Scientist: The target is a putative bacterial pterin-4-alpha-carbinolamine dehydratase, and the binder is an antibody Fv.

Target sequence: MANKLSNDEIQAGLRALPGWSLVEGRIEKVFSFGTYADGVAFAVKVAMAAEKADHHPDSLEILWGKVKVAYVTHSAGGVTKLDLEQAAKVDTLA

Starting design: VH: EVQLVQSGAEVKKPGSSVKVSCKASGYTSTKYRASWVRQAPGQGLEWMGEIITVIDLTYYAQKFQGRVTITADESTSTAYMELSSLRSEDTAVYYCAREDLSSEPSITYWGQGTLVTVSS VL: NFMLTQPHSVSESPGKTVTISCTRSSGSISSNDVQWYQQRPGSAPTTVIYRNNERPSGVPDRFSGSIDSSSNSASLTISGLKTEDEADYYCQSRDGSPVSGVFGGGTKLTVL

A model of the two together, with the target as the first chain:
Amino acid sequence: MANKLSNDEIQAGLRALPGWSLVEGRIEKVFSFGTYADGVAFAVKVAMAAEKADHHPDSLEILWGKVKVAYVTHSAGGVTKLDLEQAAKVDTLA
Amino acid sequence: EVQLVQSGAEVKKPGSSVKVSCKASGYTSTKYRASWVRQAPGQGLEWMGEIITVIDLTYYAQKFQGRVTITADESTSTAYMELSSLRSEDTAVYYCAREDLSSEPSITYWGQGTLVTVSS
Amino acid sequence: NFMLTQPHSVSESPGKTVTISCTRSSGSISSNDVQWYQQRPGSAPTTVIYRNNERPSGVPDRFSGSIDSSSNSASLTISGLKTEDEADYYCQSRDGSPVSGVFGGGTKLTVL
Repeated sequence: MANKLSNDEIQAGLRALPGWSLVEGRIEKVFSFGTYADGVAFAVKVAMAAEKADHHPDSLEILWGKVKVAYVTHSAGGVTKLDLEQAAKVDTLA
Repeated sequence: EVQLVQSGAEVKKPGSSVKVSCKASGYTSTKYRASWVRQAPGQGLEWMGEIITVIDLTYYAQKFQGRVTITADESTSTAYMELSSLRSEDTAVYYCAREDLSSEPSITYWGQGTLVTVSS
Repeated sequence: NFMLTQPHSVSESPGKTVTISCTRSSGSISSNDVQWYQQRPGSAPTTVIYRNNERPSGVPDRFSGSIDSSSNSASLTISGLKTEDEADYYCQSRDGSPVSGVFGGGTKLTVL
């Protein structure tokens, strides 16, 4: 079971993850795309990676030319190392 | 000031492996990105891969995939790079470059380099 | 991945200003931060610019970095050149697909 990280640990992880930030207890990033279709394709990749990892984004929002991805581990009551690891994998799908 | 000390120069035969270490001295964080960069004689810098200890992720340049293994021992604040199936083209100075992720600003510091010579 | 292209060499007189370019082959130069490293002969590289235009403590303010989206390039500018600035300079940027730390080919700066 993943342990809740301290704020200092979360910030250290975020320094390795450009564009990810801590917002209201979740780590979040907005990805931009030239077309809506590219955003949808990206979101599908994120969803499939989440199924494979058995760890899903708290939210995955398809917007106009943007996709917002958010992670938190509810069972731990906060952000865990698994959330940071999944954020790093999501960056590889963009 | 962080100092990175790398293991000493090595002479290796083709087909063997080398493992280079990179240890931080002074104030050290267990939360860092350690990159390995090599430089063949008279050539530029070539990124080989990195480990990000805070999230336990390792990335390798495609050219070295399957031959390079990058690890870290957090208890000793030491990163390692192992390169296998050595050939003469691997003769180079191998640098570690570490970015401390525990504080701002996250500045990259470089080790002194380790000369690895591959000759028969 | 993309490539970063630098001039092979540049030269300029002491007291003058030099600019070293770093052009990205595909994708936007603005997508990832650019670092600049200085390497004197026989020495390890040291960081002179990070995050496009920031200087580490101890780096003189005559070193500056910039991004130009129209030419898809980063630049290192050294004003008030000193003989001690004679070195090789490398730009570096990270790629996320796949993850890599891309280096430019390096530029030999000669101060005459």

How does the antibody sit?

Colleague: Nothing here has been made or assayed, so structures and outcomes alike are predictions. Numbering is sequential along each chain.

The heavy chain rests against target helices. Its Lys31, Ile52, Val54 and Leu101 cover the target's Ala12, Gly13 and Ala16, and its Ile55 meets target Leu84. Salt bridges join heavy-chain Asp56 to target Lys81 and heavy-chain Glu104 to target Arg15. The backbone of heavy-chain Leu101 and Ser102 hydrogen-bonds to that arginine, and heavy-chain Arg33 bonds to the backbone of target Ala16.

Scientist: What does heavy-chain lysine 31 to phenylalanine do?

Colleague: It underperforms the starting design in silico. This CDR-H1 lysine lies against target Ala12. With phenylalanine the complex cannot be placed reliably, so the contacts offer no explanation.

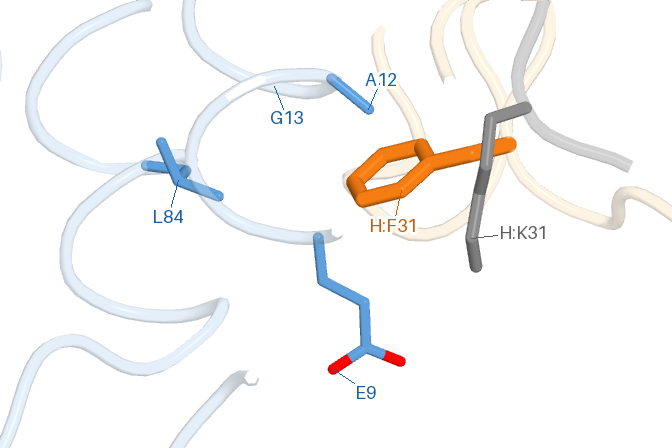
Heavy-chain lysine 31 to phenylalanine, with the old side chain gray, the new one orange, and target Glu9, Ala12, Gly13 and Leu84 blue. Dashes in these pictures mark polar contacts in a single prediction; the text goes by what most predictions agree on, which may be fewer bonds.

Scientist: And heavy-chain isoleucine 55 to valine?

Colleague: Predicted affinity falls. Both side chains reach target Leu84 from CDR-H2, but valine is a carbon smaller and probably covers that hydrophobic surface less well.

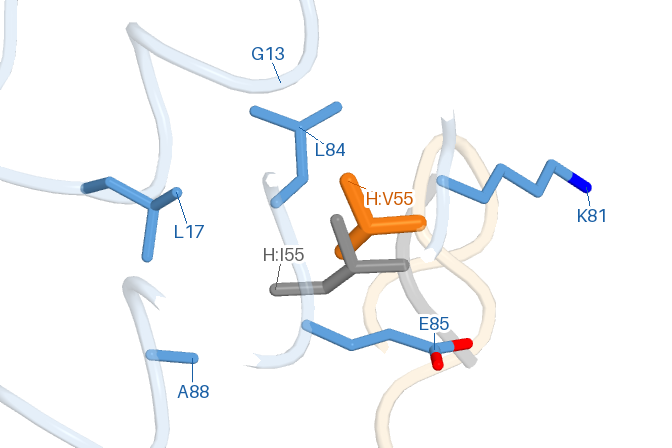
Heavy-chain isoleucine 55 to valine, near target Leu17, Leu84 and Ala88.

Scientist: What about heavy-chain aspartate 56 to asparagine with light-chain glycine 96 to glutamate?

Colleague: The pair is computed to be strongly unfavorable, and its pose is uncertain. Asparagine lacks the charge that pairs with target Lys81, while glutamate adds an acid where glycine grazes target Asp91 and Thr92. Either could be responsible.

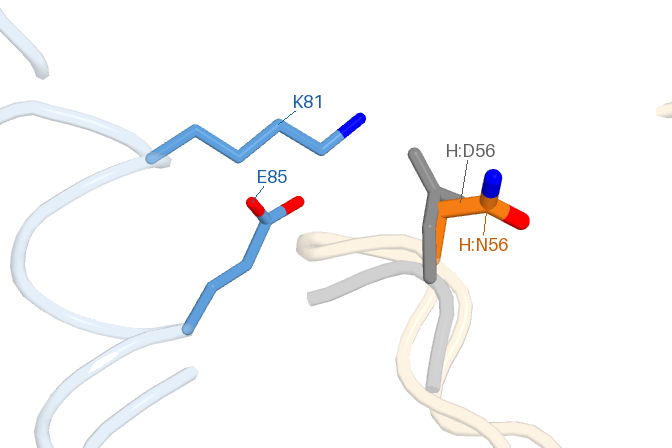
Heavy-chain aspartate 56 to asparagine, with target Lys81 and Glu85.

Scientist: How does heavy-chain glutamate 104 to tyrosine fare?

Colleague: Predicted affinity falls sharply. The CDR-H3 glutamate lies along target Arg15 and complements its charge. No dependable structure emerges with tyrosine, but losing the salt bridge is a plausible cause.

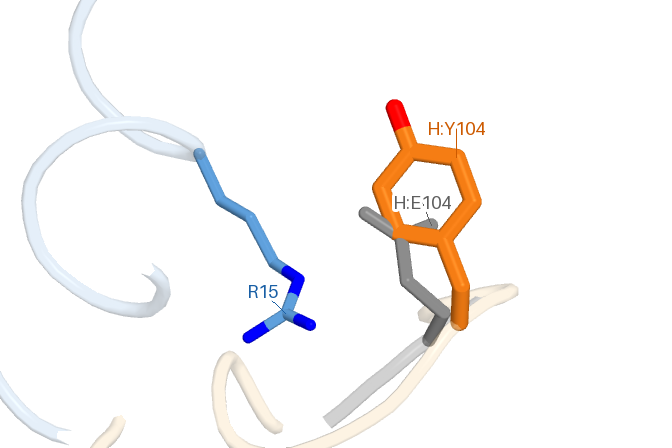
Heavy-chain glutamate 104 to tyrosine, with target Arg15.

Scientist: And light-chain serine 97 to aspartate?

Colleague: It underperforms badly in silico. This CDR-L3 serine only brushes target Thr92. An acid here might be repelled by nearby target Asp91, though the new arrangement is too uncertain to tell.

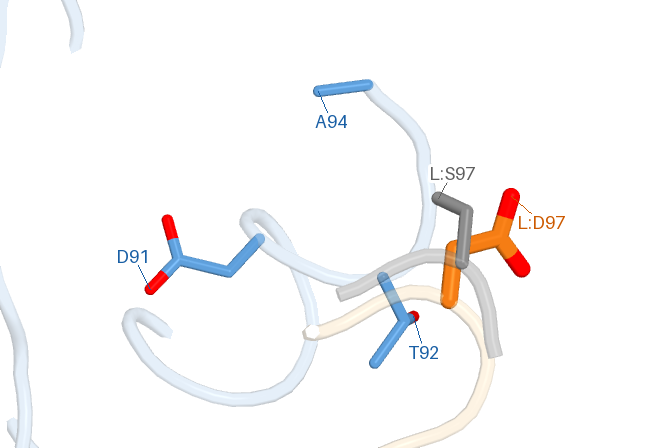
Light-chain serine 97 to aspartate, near target Asp91, Thr92 and Ala94.

Scientist: What of heavy-chain serine 103 to leucine with light-chain arginine 94 to glutamate?

Colleague: That is computed to be very unfavorable, so the starting design stays. The serine skims target Arg15, the arginine has no lasting target contact, and the variant has no trustworthy pose. The cause remains unclear.

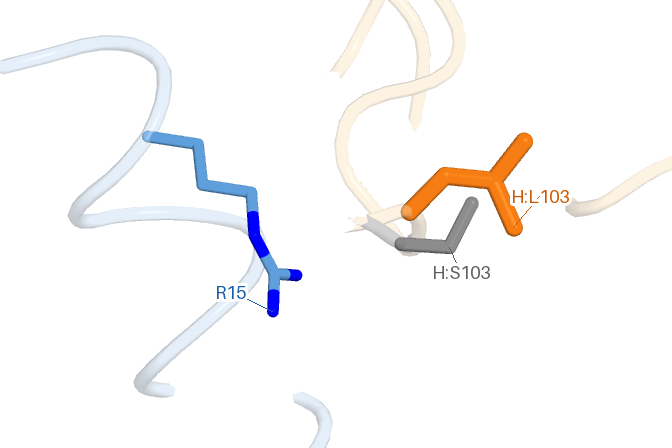
Heavy-chain serine 103 to leucine, laid onto the earlier design's pose beside target Arg15.

Scientist: What happens with heavy-chain lysine 31 to tyrosine?

Colleague: Predicted affinity rises, making this the best design so far. Tyrosine keeps the contact with target Ala12 and extends to Glu9. Since phenylalanine underperforms, a ring alone seems insufficient; the hydroxyl may suit the polar glutamate.

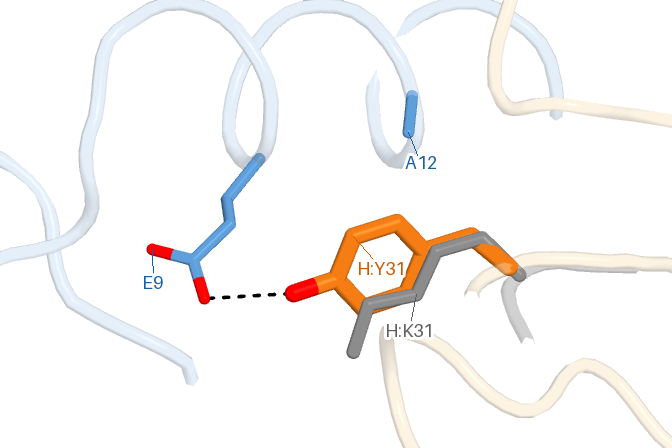
Heavy-chain lysine 31 to tyrosine, with target Glu9 and Ala12.

Scientist: On that background, what about heavy-chain valine 54 to isoleucine?

Colleague: It outperforms in silico and is carried forward. Valine touches target Ala12 and Gly13, whereas isoleucine touches Glu9 and Gly13. The longer side chain may fit better along this stretch of helix.

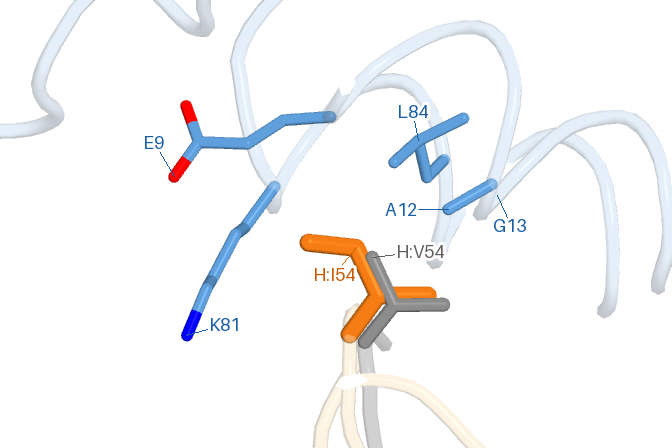
Heavy-chain valine 54 to isoleucine, near target Glu9, Ala12 and Gly13.

Scientist: And light-chain serine 97 to threonine?

Colleague: Predicted affinity is essentially unchanged, so the mutation is not kept. Threonine settles against target Thr92, which serine only grazes, but that closer contact brings no clear gain.

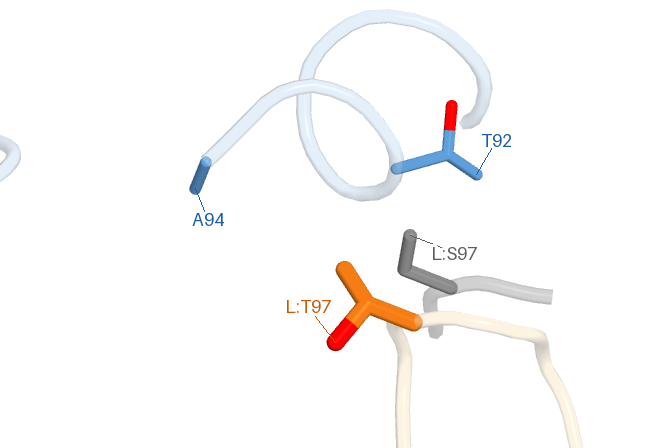
Light-chain serine 97 to threonine, with target Thr92 and Ala94.

Scientist: How about heavy-chain glutamate 104 to histidine with light-chain valine 99 to glutamine?

Colleague: The design underperforms in silico. Histidine replaces the salt bridge to target Arg15 with a glancing contact, and glutamine loses valine's faint touch on target Thr92. Heavy-chain Ile54 also leaves target Glu9. The lost charge would fit the tyrosine result at this position, though the mutations are not separated.

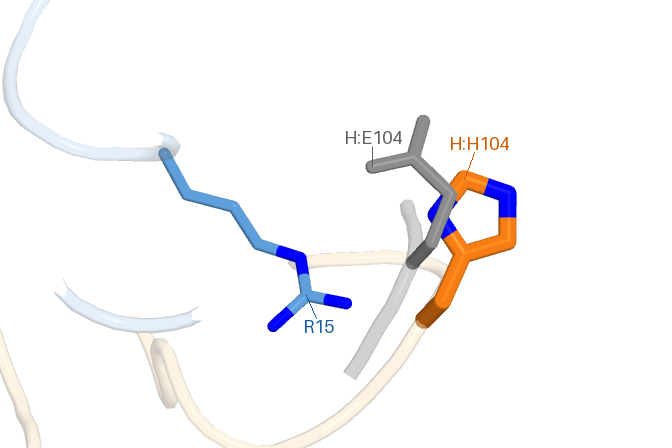
Heavy-chain glutamate 104 to histidine, with target Arg15.

Scientist: What does heavy-chain serine 103 to aspartate do?

Colleague: It is computed to be unfavorable. A marginal contact with target Arg15 becomes a backbone hydrogen bond, but heavy-chain Ile54 loses its contact with target Glu9. The local gain may come at the expense of fit elsewhere.

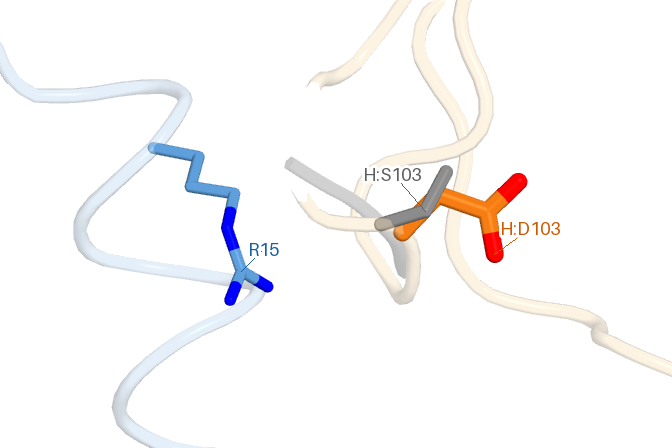
Heavy-chain serine 103 to aspartate, with target Arg15.

Scientist: And light-chain glycine 96 to leucine with light-chain serine 97 to threonine?

Colleague: Predicted affinity rises, and both join the best design so far. The old residues hardly reach target Thr92. Now leucine rests against target Asp91 and threonine against Thr92, although heavy-chain Ile52 leaves target Ala16. Threonine alone is neutral, so the gain probably comes from leucine or from the combination.

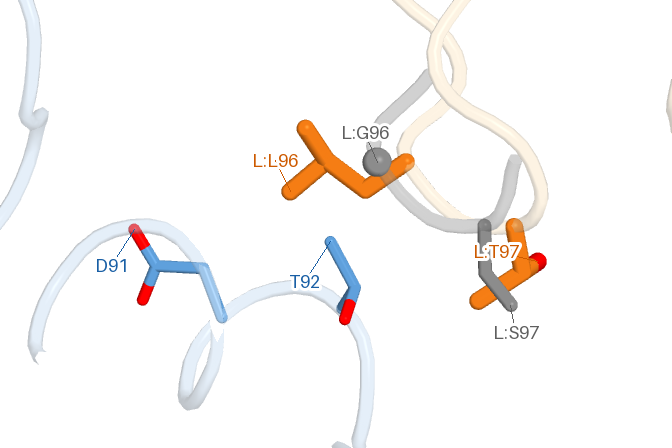
Light-chain glycine 96 to leucine and serine 97 to threonine, with target Asp91 and Thr92.

Scientist: What about heavy-chain serine 106 to arginine with light-chain valine 99 to alanine?

Colleague: Predicted affinity falls steeply. Arginine lies against target Arg15, which serine only skims, and hydrogen-bonds to its backbone, while alanine loses the slight contact with target Thr92. Heavy-chain Ile52 regains target Ala16, and heavy-chain Ser102 gains a backbone bond to target Arg15. Repulsion between the arginines might outweigh these additions, but alanine could also contribute.

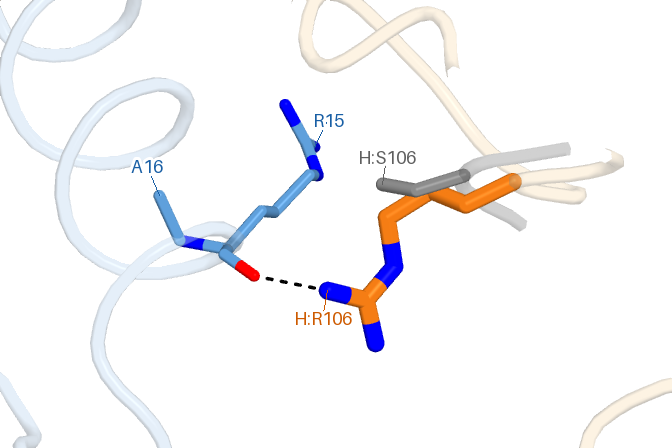
Heavy-chain serine 106 to arginine, with target Arg15 and Ala16.

Scientist: How does heavy-chain isoleucine 55 to leucine compare?

Colleague: It comes out about level in silico and is not adopted. Leucine keeps target Leu84 and adds Leu17. However, heavy-chain Arg33 loses its bond to target Ala16 and light-chain Thr97 loses its fit against target Thr92, perhaps cancelling the benefit.

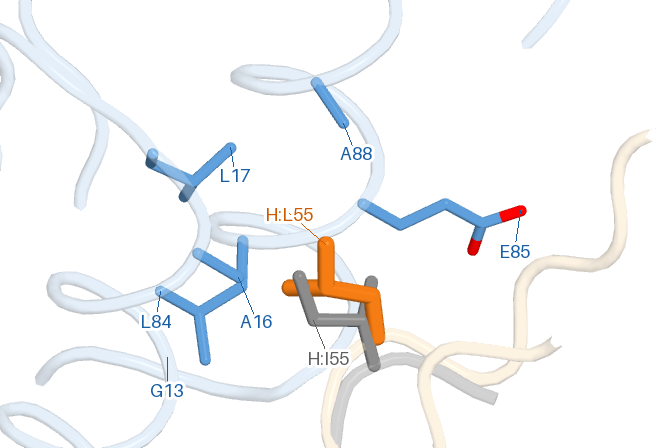
Heavy-chain isoleucine 55 to leucine, near target Ala16, Leu17 and Leu84.

Scientist: And heavy-chain tyrosine 59 to leucine?

Colleague: That is computed to be highly unfavorable. Tyrosine just reaches target Ala88, and leucine makes no stable contact. Heavy-chain Ile52 recovers target Ala16, but packing is lost between heavy-chain Leu57 and target Glu85, and between light-chain Thr97 and target Thr92. The ring may brace the neighboring loops.

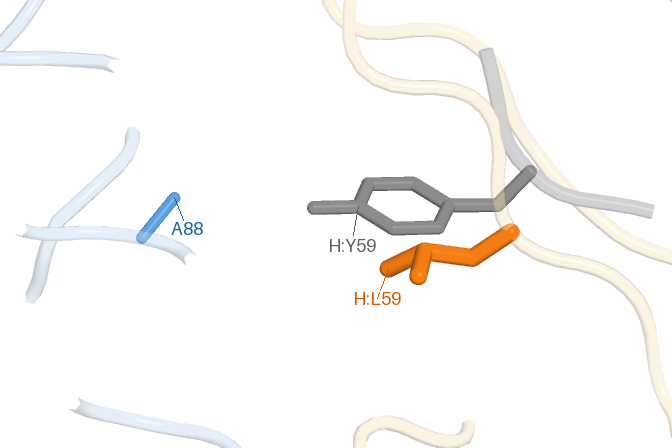
Heavy-chain tyrosine 59 to leucine, with target Ala88.

Scientist: What of heavy-chain serine 106 to aspartate with light-chain serine 31 to asparagine?

Colleague: Together they underperform in silico. Aspartate gives up serine's slight touch on target Arg15, light-chain position 31 has no persistent target contact either way, and heavy-chain Ile52 regains target Ala16. These small shifts do not explain the decline.

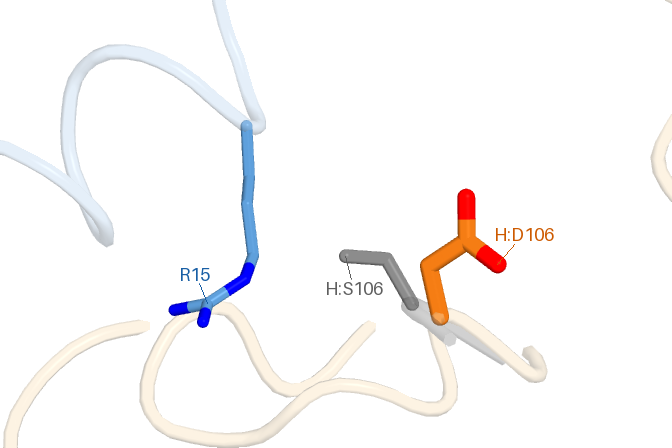
Heavy-chain serine 106 to aspartate, with target Arg15.

Scientist: And heavy-chain tyrosine 31 to isoleucine with heavy-chain isoleucine 55 to tryptophan?

Colleague: Predicted affinity holds roughly steady, so neither is kept. Isoleucine still covers target Glu9 and Ala12 but lacks the hydrogen bond that tyrosine makes to Glu9 in the best design so far. Tryptophan spreads beyond target Leu84 to Leu17, Glu85 and Ala88.

Meanwhile, heavy-chain Ile54 trades target Glu9 and Gly13 for Leu84, and heavy-chain Arg33 loses its bond to target Ala16. Heavy-chain Asp56 gains a backbone bond to target Glu85 but sits near its like charge. Gains and losses appear to balance.

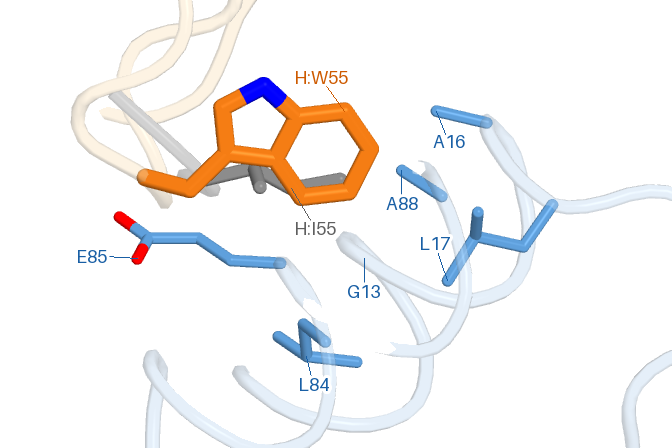
Heavy-chain isoleucine 55 to tryptophan, near target Leu17, Leu84, Glu85 and Ala88.

Scientist: Which design is best overall?

Colleague: The one combining heavy-chain lysine 31 to tyrosine and valine 54 to isoleucine with light-chain glycine 96 to leucine and serine 97 to threonine. It far outperforms the start in silico, and its interface is predicted with confidence.

Final design: VH: EVQLVQSGAEVKKPGSSVKVSCKASGYTSTYYRASWVRQAPGQGLEWMGEIITIIDLTYYAQKFQGRVTITADESTSTAYMELSSLRSEDTAVYYCAREDLSSEPSITYWGQGTLVTVSS VL: NFMLTQPHSVSESPGKTVTISCTRSSGSISSNDVQWYQQRPGSAPTTVIYRNNERPSGVPDRFSGSIDSSSNSASLTISGLKTEDEADYYCQSRDLTPVSGVFGGGTKLTVL

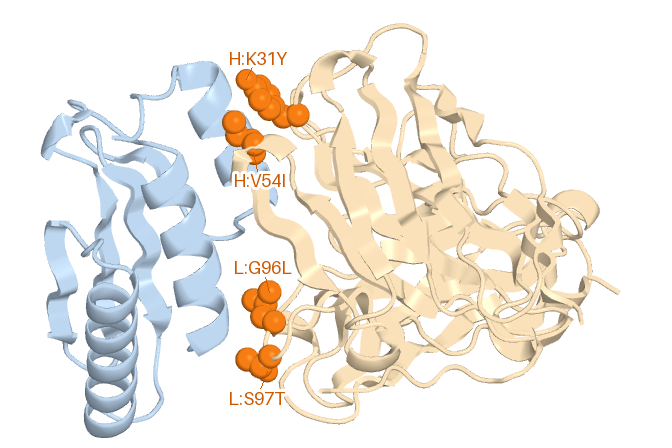
The whole final complex, with the target pale blue, the binder pale orange and the side chains that differ from the start as orange spheres.

Scientist: So what does this target want from a binder?

Colleague: The predictions favor close packing along its helices, flanked by complementary charges. On the heavy chain, that means Tyr31 and Ile54 over target Glu9, Ala12 and Gly13, with Leu101 and Arg33 at target Ala16 and Leu57 at target Glu85. Heavy-chain position 55 suits a hydrophobic side chain at least as large as isoleucine against target Leu84. They also favor keeping heavy-chain Glu104 opposite target Arg15 and, less certainly, heavy-chain Asp56 opposite target Lys81. Light-chain Leu96 and Thr97 together extend the interface to target Asp91 and Thr92.

They disfavor acids on the light chain near target Asp91 and, on the heavy chain, phenylalanine at 31, valine at 55 and leucine in place of Tyr59. Every design that changes heavy-chain Ser103 or Ser106 also underperforms, though most carry a second mutation. Extra contacts alone do not ensure higher predicted affinity, so each is best weighed against what shifts elsewhere.